Researcher: The target is a NUDIX domain-containing protein from Bacteroidota: MERAPQFNVRVYGLLIDSARRVLVSDEFIRGAYFTKFPGGGLEFGEGTRDCLKREFMEETGLDVQIGSHIYTTDFFQISAFNNKDQIISIYYFVHAAEPVNLVTHHVPFAFEPWQVADNNGTAEAFRWIGWDELTVDTVSLPIDKVVVSIVTSGQVTLPWE

The starting nanobody, numbered sequentially along its chain, is: EVQLLESGGGEVQPGGSLRLSCAASGFTISPYFMSWYRQAPGKQREWVSTIIYNGNTLYAESVKGRFTISRDNAKNTLYLQMSSLRAEDTAVYYCATFSAPAGSDGSSGYLQYWGQGTLVTVKP

Predicted complex (target, then binder):
């Protein structure tokens, strides 16, 4: 039984600390590996900034402040998984009180074997990336690469500027 | 049925040029992110370039300035113009498209469609 098409609004955050490092999430999702920015789906009844605060609390345990807007997708994109839902992605800068109390790793995809043994499962690990090391190659998904291009090309005011 | 078919690979001398094509059928490429990837023998598949709806392009640092991604929406075809080729560019080249993530918990995953690949060999 097919449901009606829906908008699926996704909100993501570039959490940057005072050492000019940005937080990325290394994820294993049903057999595939991705590096992404933290975030998630907008729920009915909340604003996009509140959504991002909730997603950061859920994923990292951090109570964050939402900074300036970076990018909102302005083109049509349908979900290839269900060929129904229209995807809109929204990106903000994010700030957290320091010291940031979050377990992070120094190598990509720092998973133990049992975390990735089930191809139907998921796993997540966080890394800091120095701003000077951030490139479009750092992230996996094309939309995240667009955002990296925007923030590294002088198109937006950076949080320390 | 979604199909992506690469062509244009072959052997070339260092410093040479090739143009790869990717003919898409079963969907219209214009509203999607379209990408090239490559896989050298014994290595993981790596991202090369992406073109998006509005014509903006992104390149891996290793190919920036040497490769140009483009598309012809009327022909539903993606291109990769490669120049100044090096031995390190030897690989099977794949065209690909990605969905945006869907679902609140990521349960929909990241659907990818890939072509069969076309071999590019840059002679030593």
């Amino acid at each position: 039984m097919e449901r009606a098409p829906q908008f699926n609004v996704r909100v993501y955050g570039l959490l940057i600390d005072s050492a000019r490092r940005v937080l990325v999430s290394d994820e294993f999702i049903r057999g595939a590996y991705f590096t992404k920015f933290p975030g998630g789906g907008l729920e009915f009844g909340e604003g996009t900034r509140d959504c991002l605060k909730r997603e950061f609390m859920e994923e990292t345990g951090l109570d964050v402040q939402i900074g300036s807007h970076i990018y909102t997708t302005d083109f049509f994109q349908i979900s290839a998984f269900n060929n129904k839902d229209q995807i809109i992605s929204i990106y903000y800068f994010v700030h957290a009180a320091e010291p940031v109390n979050l377990v992070t790793h120094h190598v990509p995809f720092a998973f133990e074997p049992w975390q990735v043994a089930d191809n139907n499962g998921t796993a997540e690990a966080f890394r800091w990336i120095g701003w000077d090391e951030l490139t479009v190659d750092t992230v996996s998904l094309p939309i995240d690469k667009v955002v990296v291009s925007i923030v590294t090309s002088g198109q937006v005011t950076l949080p320390w500027e | 049925e979604v199909q992506l078919l690469e062509s244009g690979g072959g052997e070339v001398q260092p410093g040479g040029s090739l143009r790869l094509s990717c003919a898409a059928s079963g969907f219209t490429i214009s509203p999607y992110f379209m990408s090239w990837y490559r896989q050298a023998p014994g290595k993981q598949r790596e991202w090369v370039s992406t073109i998006i709806y509005n014509g903006n392009t992104l390149y891996a640092e290793s190919v920036k300035g040497r490769f140009t991604i483009s598309r012809d929406n009327a022909k539903n075809t993606l291109y990769l113009q490669m120049s100044s080729l090096r031995a390190e560019d030897t690989a099977v080249y794949y065209c690909a498209t990605f969905s945006a993530p869907a679902g609140s918990d990521g349960s929909s995953g990241y659907l990818q469609y890939w072509g069969q690949g076309t071999l590019v060999t840059v002679k030593p």

Modeller: All structures and binding effects here are computed predictions, with no experimental measurements behind them.

Researcher: The first step makes L58->W in the binder's CDR2 and P101->D in CDR3. L58 rests against target K145 and V146, and P101 against target L141. What happens?

Modeller: Predicted affinity is about the same, so the start remains the working design. W58 keeps only V146, while D101 meets target F81. The pose shifts, gaining a backbone hydrogen bond to target I78 and losing one to target D137, among other exchanges that may roughly cancel.

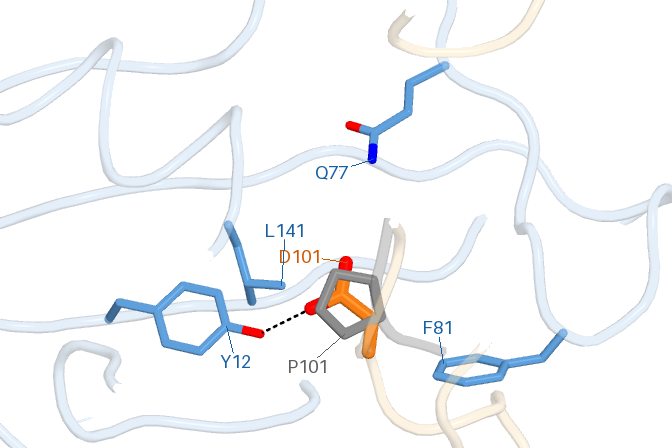
P101->D beside target Y12, Q77, F81 and L141, with the old side chain gray, the new one orange and target residues blue. Here and below, any dashes link polar atoms that lie close in one sampled model; a bond that most other predictions lack is treated as absent in the text.

Researcher: What about Y53->W with A102->S? Binder Y53 lies against target F75, and A102 only grazes target N8 and R10.

Modeller: The variant ranks lower and is dropped. It has no reliable modelled pose, so contacts cannot explain the result. Tryptophan may be too bulky beside F75, but either mutation could be responsible.

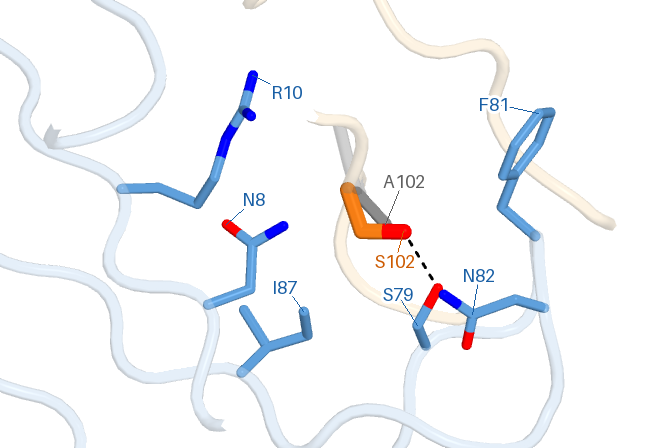
A102->S near target N8, R10, S79 and F81.

Researcher: Suppose Y53->W comes with S99->G instead, at a CDR3 serine that touches target A80.

Modeller: Predicted affinity decreases again, and the working design stays. The binder's placement is uncertain here too. Both pairs share W53, which casts suspicion on the larger ring without isolating it.

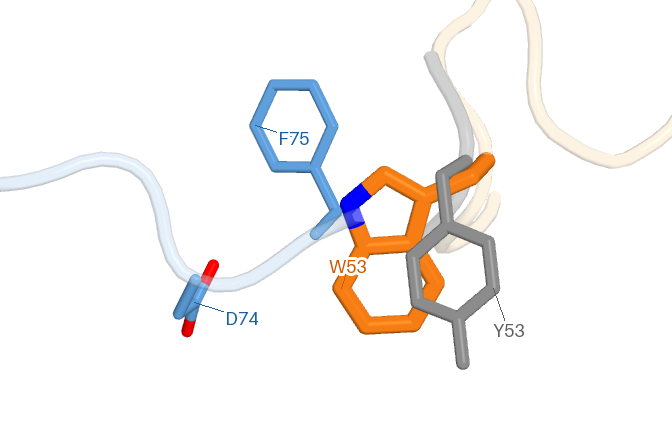
Y53->W beside target D74 and F75.

Researcher: How does L58->W fare with G103->A? The leucine contacts target K145 and V146, and the glycine's backbone hydrogen-bonds to target R10.

Modeller: It ranks far lower and is set aside, with no dependable pose to inspect. Since W58 is tolerated in the first step, the alanine is a suspect: glycine can adopt backbone angles that the bond to R10 may need. The tryptophan could still contribute.

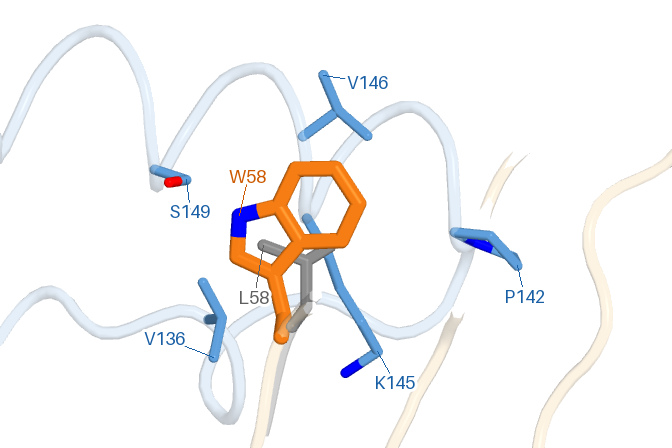
L58->W, with the variant laid onto the earlier design's pose, near target P142, K145, V146 and S149.

Researcher: Take F33->Y and Y110->N. In CDR1, F33 sits among target F75, Q77, P142 and I143. In CDR3, Y110 lies against target I29, F34, K36 and L141.

Modeller: Predicted affinity is far lower, so neither is kept. No trustworthy pose emerges. A small, polar asparagine probably cannot cover the largely nonpolar patch under Y110, though this pair does not separate the two mutations.

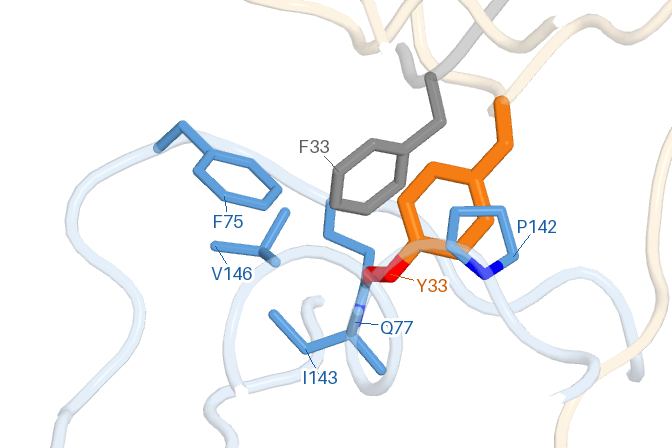
F33->Y among target F75, Q77, P142 and I143.

Researcher: And S107->L with L111->F? The backbone of binder S107 hydrogen-bonds to target R30, and L111 leans on target F81.

Modeller: The ranking hardly moves, and the working design is unchanged. L107 loses that bond and only brushes target I29, while F111 still meets F81. This suggests that the bond is dispensable, or that the new ring offsets its loss.

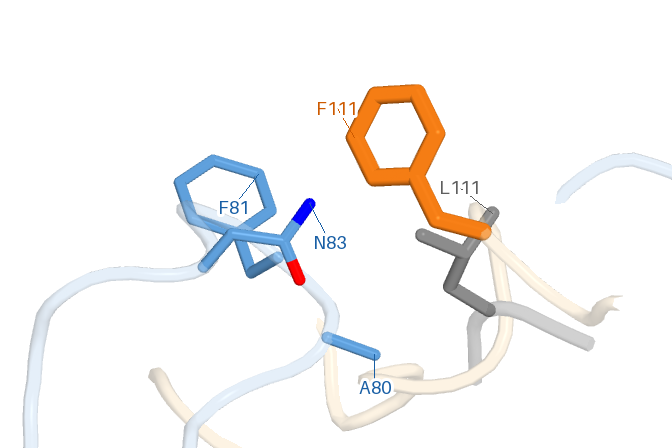
L111->F near target A80, F81 and N83.

Researcher: The next step combines S99->G and G106->D. Binder S99 touches target A80, while G106 has only glancing contact with target R10, I29 and R30.

Modeller: Predicted affinity increases, and this becomes the working design. G99 merely skims target I78, S79 and A80, but its neighbor A100 gains backbone-to-backbone hydrogen bonds with I78 and A80. D106 reaches target T122. Glycine may let CDR3 settle against the target loop, although the credit belongs to the pair. It also makes W53 the likelier cause of the earlier decrease with S99->G.

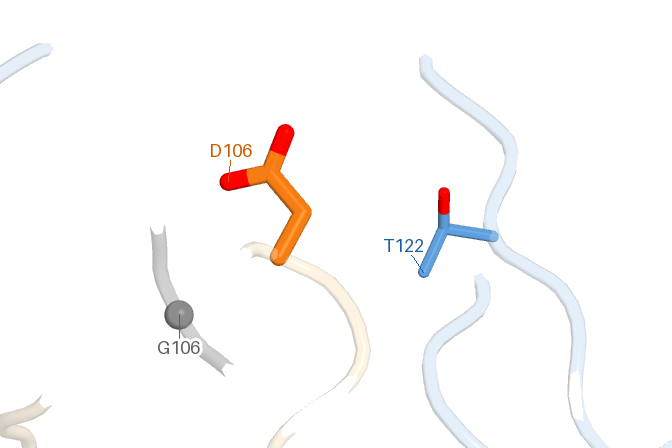
G106->D beside target T122.

Researcher: From there, what do G99->H and G109->P do? Binder G99 lightly touches target I78 through A80, and G109 just reaches target R30.

Modeller: They lower predicted affinity, so both glycines stay. H99 makes only faint contact with target I78 and S79. P109 rests on R30, but binder L111 loses target F81. Added bulk or a stiffer backbone may disturb how CDR3 lies.

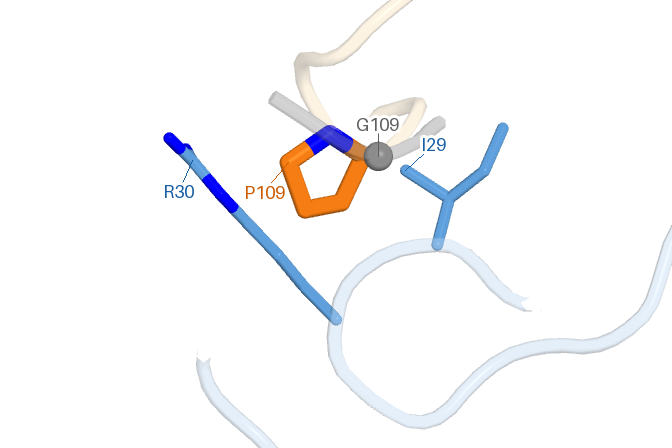
G109->P near target I29 and R30.

Researcher: Now consider Y53->S and L111->I. The tyrosine sits against target F75, and the leucine against target A80 and F81.

Modeller: Predicted affinity is far higher, and both mutations join the working design. S53 hydrogen-bonds to the backbone of target F76, and I111 retains F81. A short hydroxyl side chain may suit this stretch of backbone better than a large ring, which fits the lower ranks of both W53 variants. Isoleucine's different branching could also help.

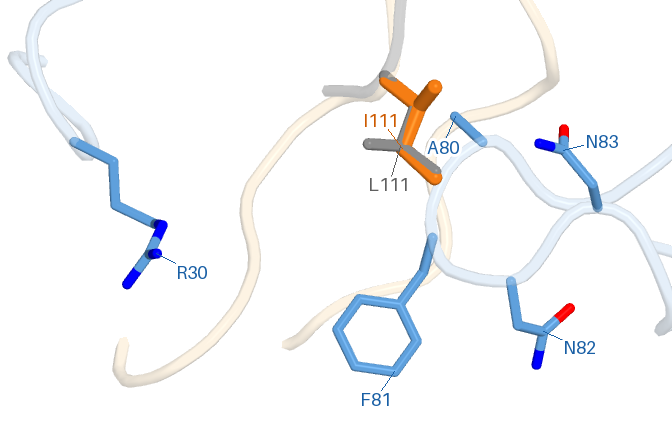
L111->I near target R30, A80, F81 and N83.

Researcher: What follows from N54->P with P101->V? Binder N54 contacts target F75, and P101 sits loosely by target R10, Y12, A80 and I87.

Modeller: A large decrease in predicted affinity, so the pair is discarded. P54 has no stable contact with the target, and V101 scarcely reaches target L141. The hydrogen bonds from binder S53 to target F76 and binder G103 to target R10 disappear, as does binder Y110's contact with target I29. Adding a proline to CDR2 and removing one from CDR3 may reshape both loops.

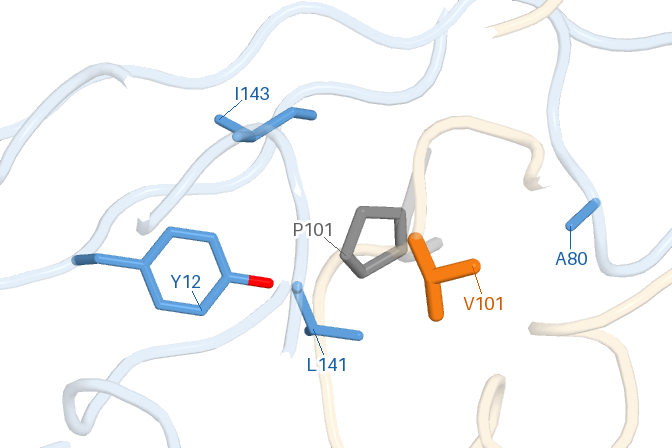
P101->V among target Y12, A80, L141 and I143.

Researcher: How about L58->W with I111->Y? L58 still lies on target K145 and V146, and I111 on target F81.

Modeller: This ranks far lower, and the working design stands. The complex is too uncertain to read contacts from. Each position has tolerated an aromatic ring in another setting, so enlarging both may be more than this interface can accommodate.

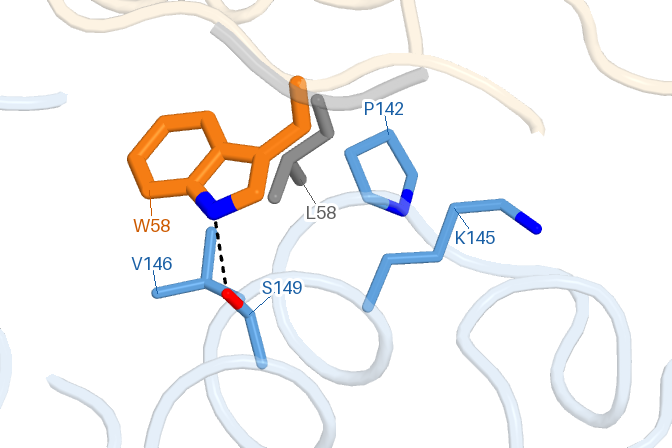
L58->W beside target P142, K145, V146 and S149.

Researcher: In CDR1, what about P31->T with F33->Y? P31 touches target F76, and F33 sits among target F75, Q77, P142 and I143.

Modeller: Predicted affinity is essentially unchanged, and neither is carried forward. Both new residues keep those contacts. The T31 backbone adds a hydrogen bond to Q77, and binder P101's backbone adds one to target N8, with no evident net benefit. Tyrosine appears to fit at 33, which points to Y110->N as the main cause of the large decrease when those two are paired.

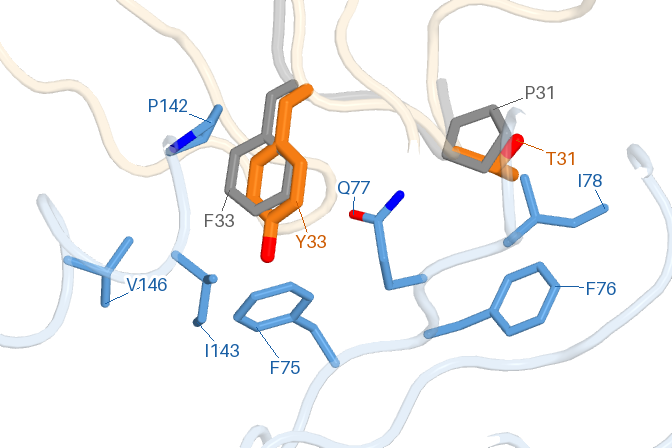
F33->Y and P31->T near target F75, F76, Q77, P142 and I143.

Researcher: Another step pairs I52->N with P101->A. Binder I52 spans target F75 and V146, while P101 grazes target R10, Y12, A80 and I87.

Modeller: That variant ranks lower and is not kept. N52 holds F75 but loses V146, and A101 only brushes R10 and I87. Binder T50 gains target P142, but binder F33 and W47 lose target Q77 and D137, respectively. A polar amide is probably a poorer bridge between hydrophobic side chains, and losing proline may loosen CDR3.

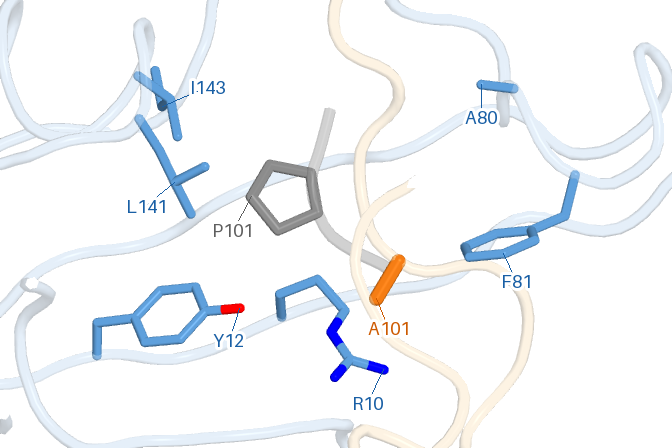
P101->A near target R10, Y12, A80 and L141.

Researcher: What of F33->L with G109->V? The F33 ring meets target F75, Q77, P142 and I143, and G109 skims target I29, R30 and F81.

Modeller: Predicted affinity decreases, leaving the working design as it is. L33 retains only P142, and V109 hardly touches target A80. Binder Y32 gains target F76, but binder S53 loses its hydrogen bond there, and binder W47 and I52 lose target D137 and V146, respectively. Leucine seems unable to span the surface that either aromatic ring covers, though replacing the glycine may matter too.

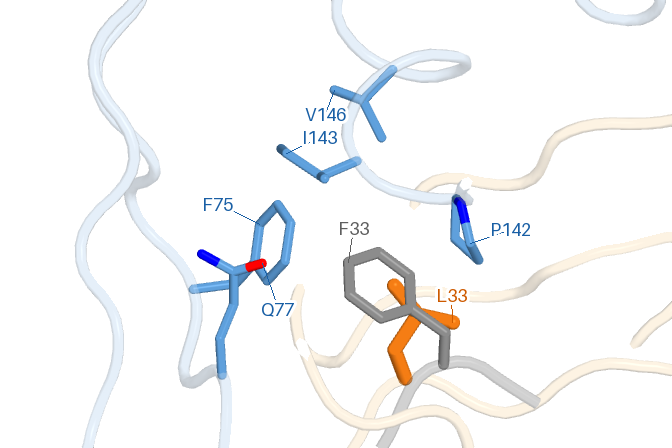
F33->L among target F75, Q77, P142 and I143.

Researcher: And N54->D with A100->V? Binder N54 rests on target F75, and A100 on target I87.

Modeller: The variant ranks about level with the working design, which stays. Both contacts persist, and D54 brings its negative charge close to target D74. Any repulsion may be small, or balanced by valine's larger nonpolar surface.

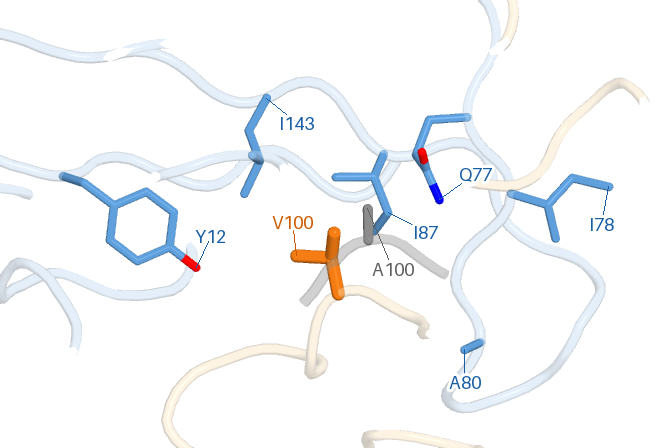
A100->V near target Y12, Q77, I78 and I87.

Researcher: Which design ranks highest overall?

Modeller: The one carrying Y53->S, S99->G, G106->D and L111->I. Its predicted affinity is far higher than the start's, and its interface is modelled with moderate confidence. Its sequence is: EVQLLESGGGEVQPGGSLRLSCAASGFTISPYFMSWYRQAPGKQREWVSTIISNGNTLYAESVKGRFTISRDNAKNTLYLQMSSLRAEDTAVYYCATFGAPAGSDDSSGYIQYWGQGTLVTVKP

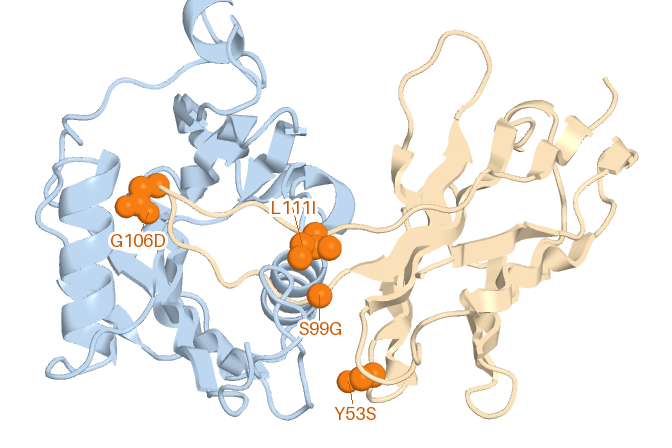
The whole final complex, with the target pale blue, the binder pale orange and side chains that differ from the start as orange spheres.

Researcher: What does this target want from a binder?

Modeller: The predictions favor broad nonpolar coverage. An aromatic ring at binder position 33 spans target F75, Q77, P142 and I143, and binder Y110 covers target I29, F34 and L141. Medium-sized hydrophobic residues suit binder 52 against target F75 and V146, 58 against K145 and V146, and 111 against F81. Binder W47, never varied, lies on target V136, D137 and K145.

They also favor small residues along the target loop from F75 to A80: serine at binder 53 to bond with the backbone, and glycine at 99. These arrive with I111 and D106, respectively, so their individual shares are unknown.

Variants rank lower when they put tryptophan at binder 53 or proline at 54, remove the ring at 33 or 110, make 52 polar, replace the glycines at 103 or 109, or enlarge 58 and 111 together. Because every step pairs two mutations, these cautions are inferences about what to avoid.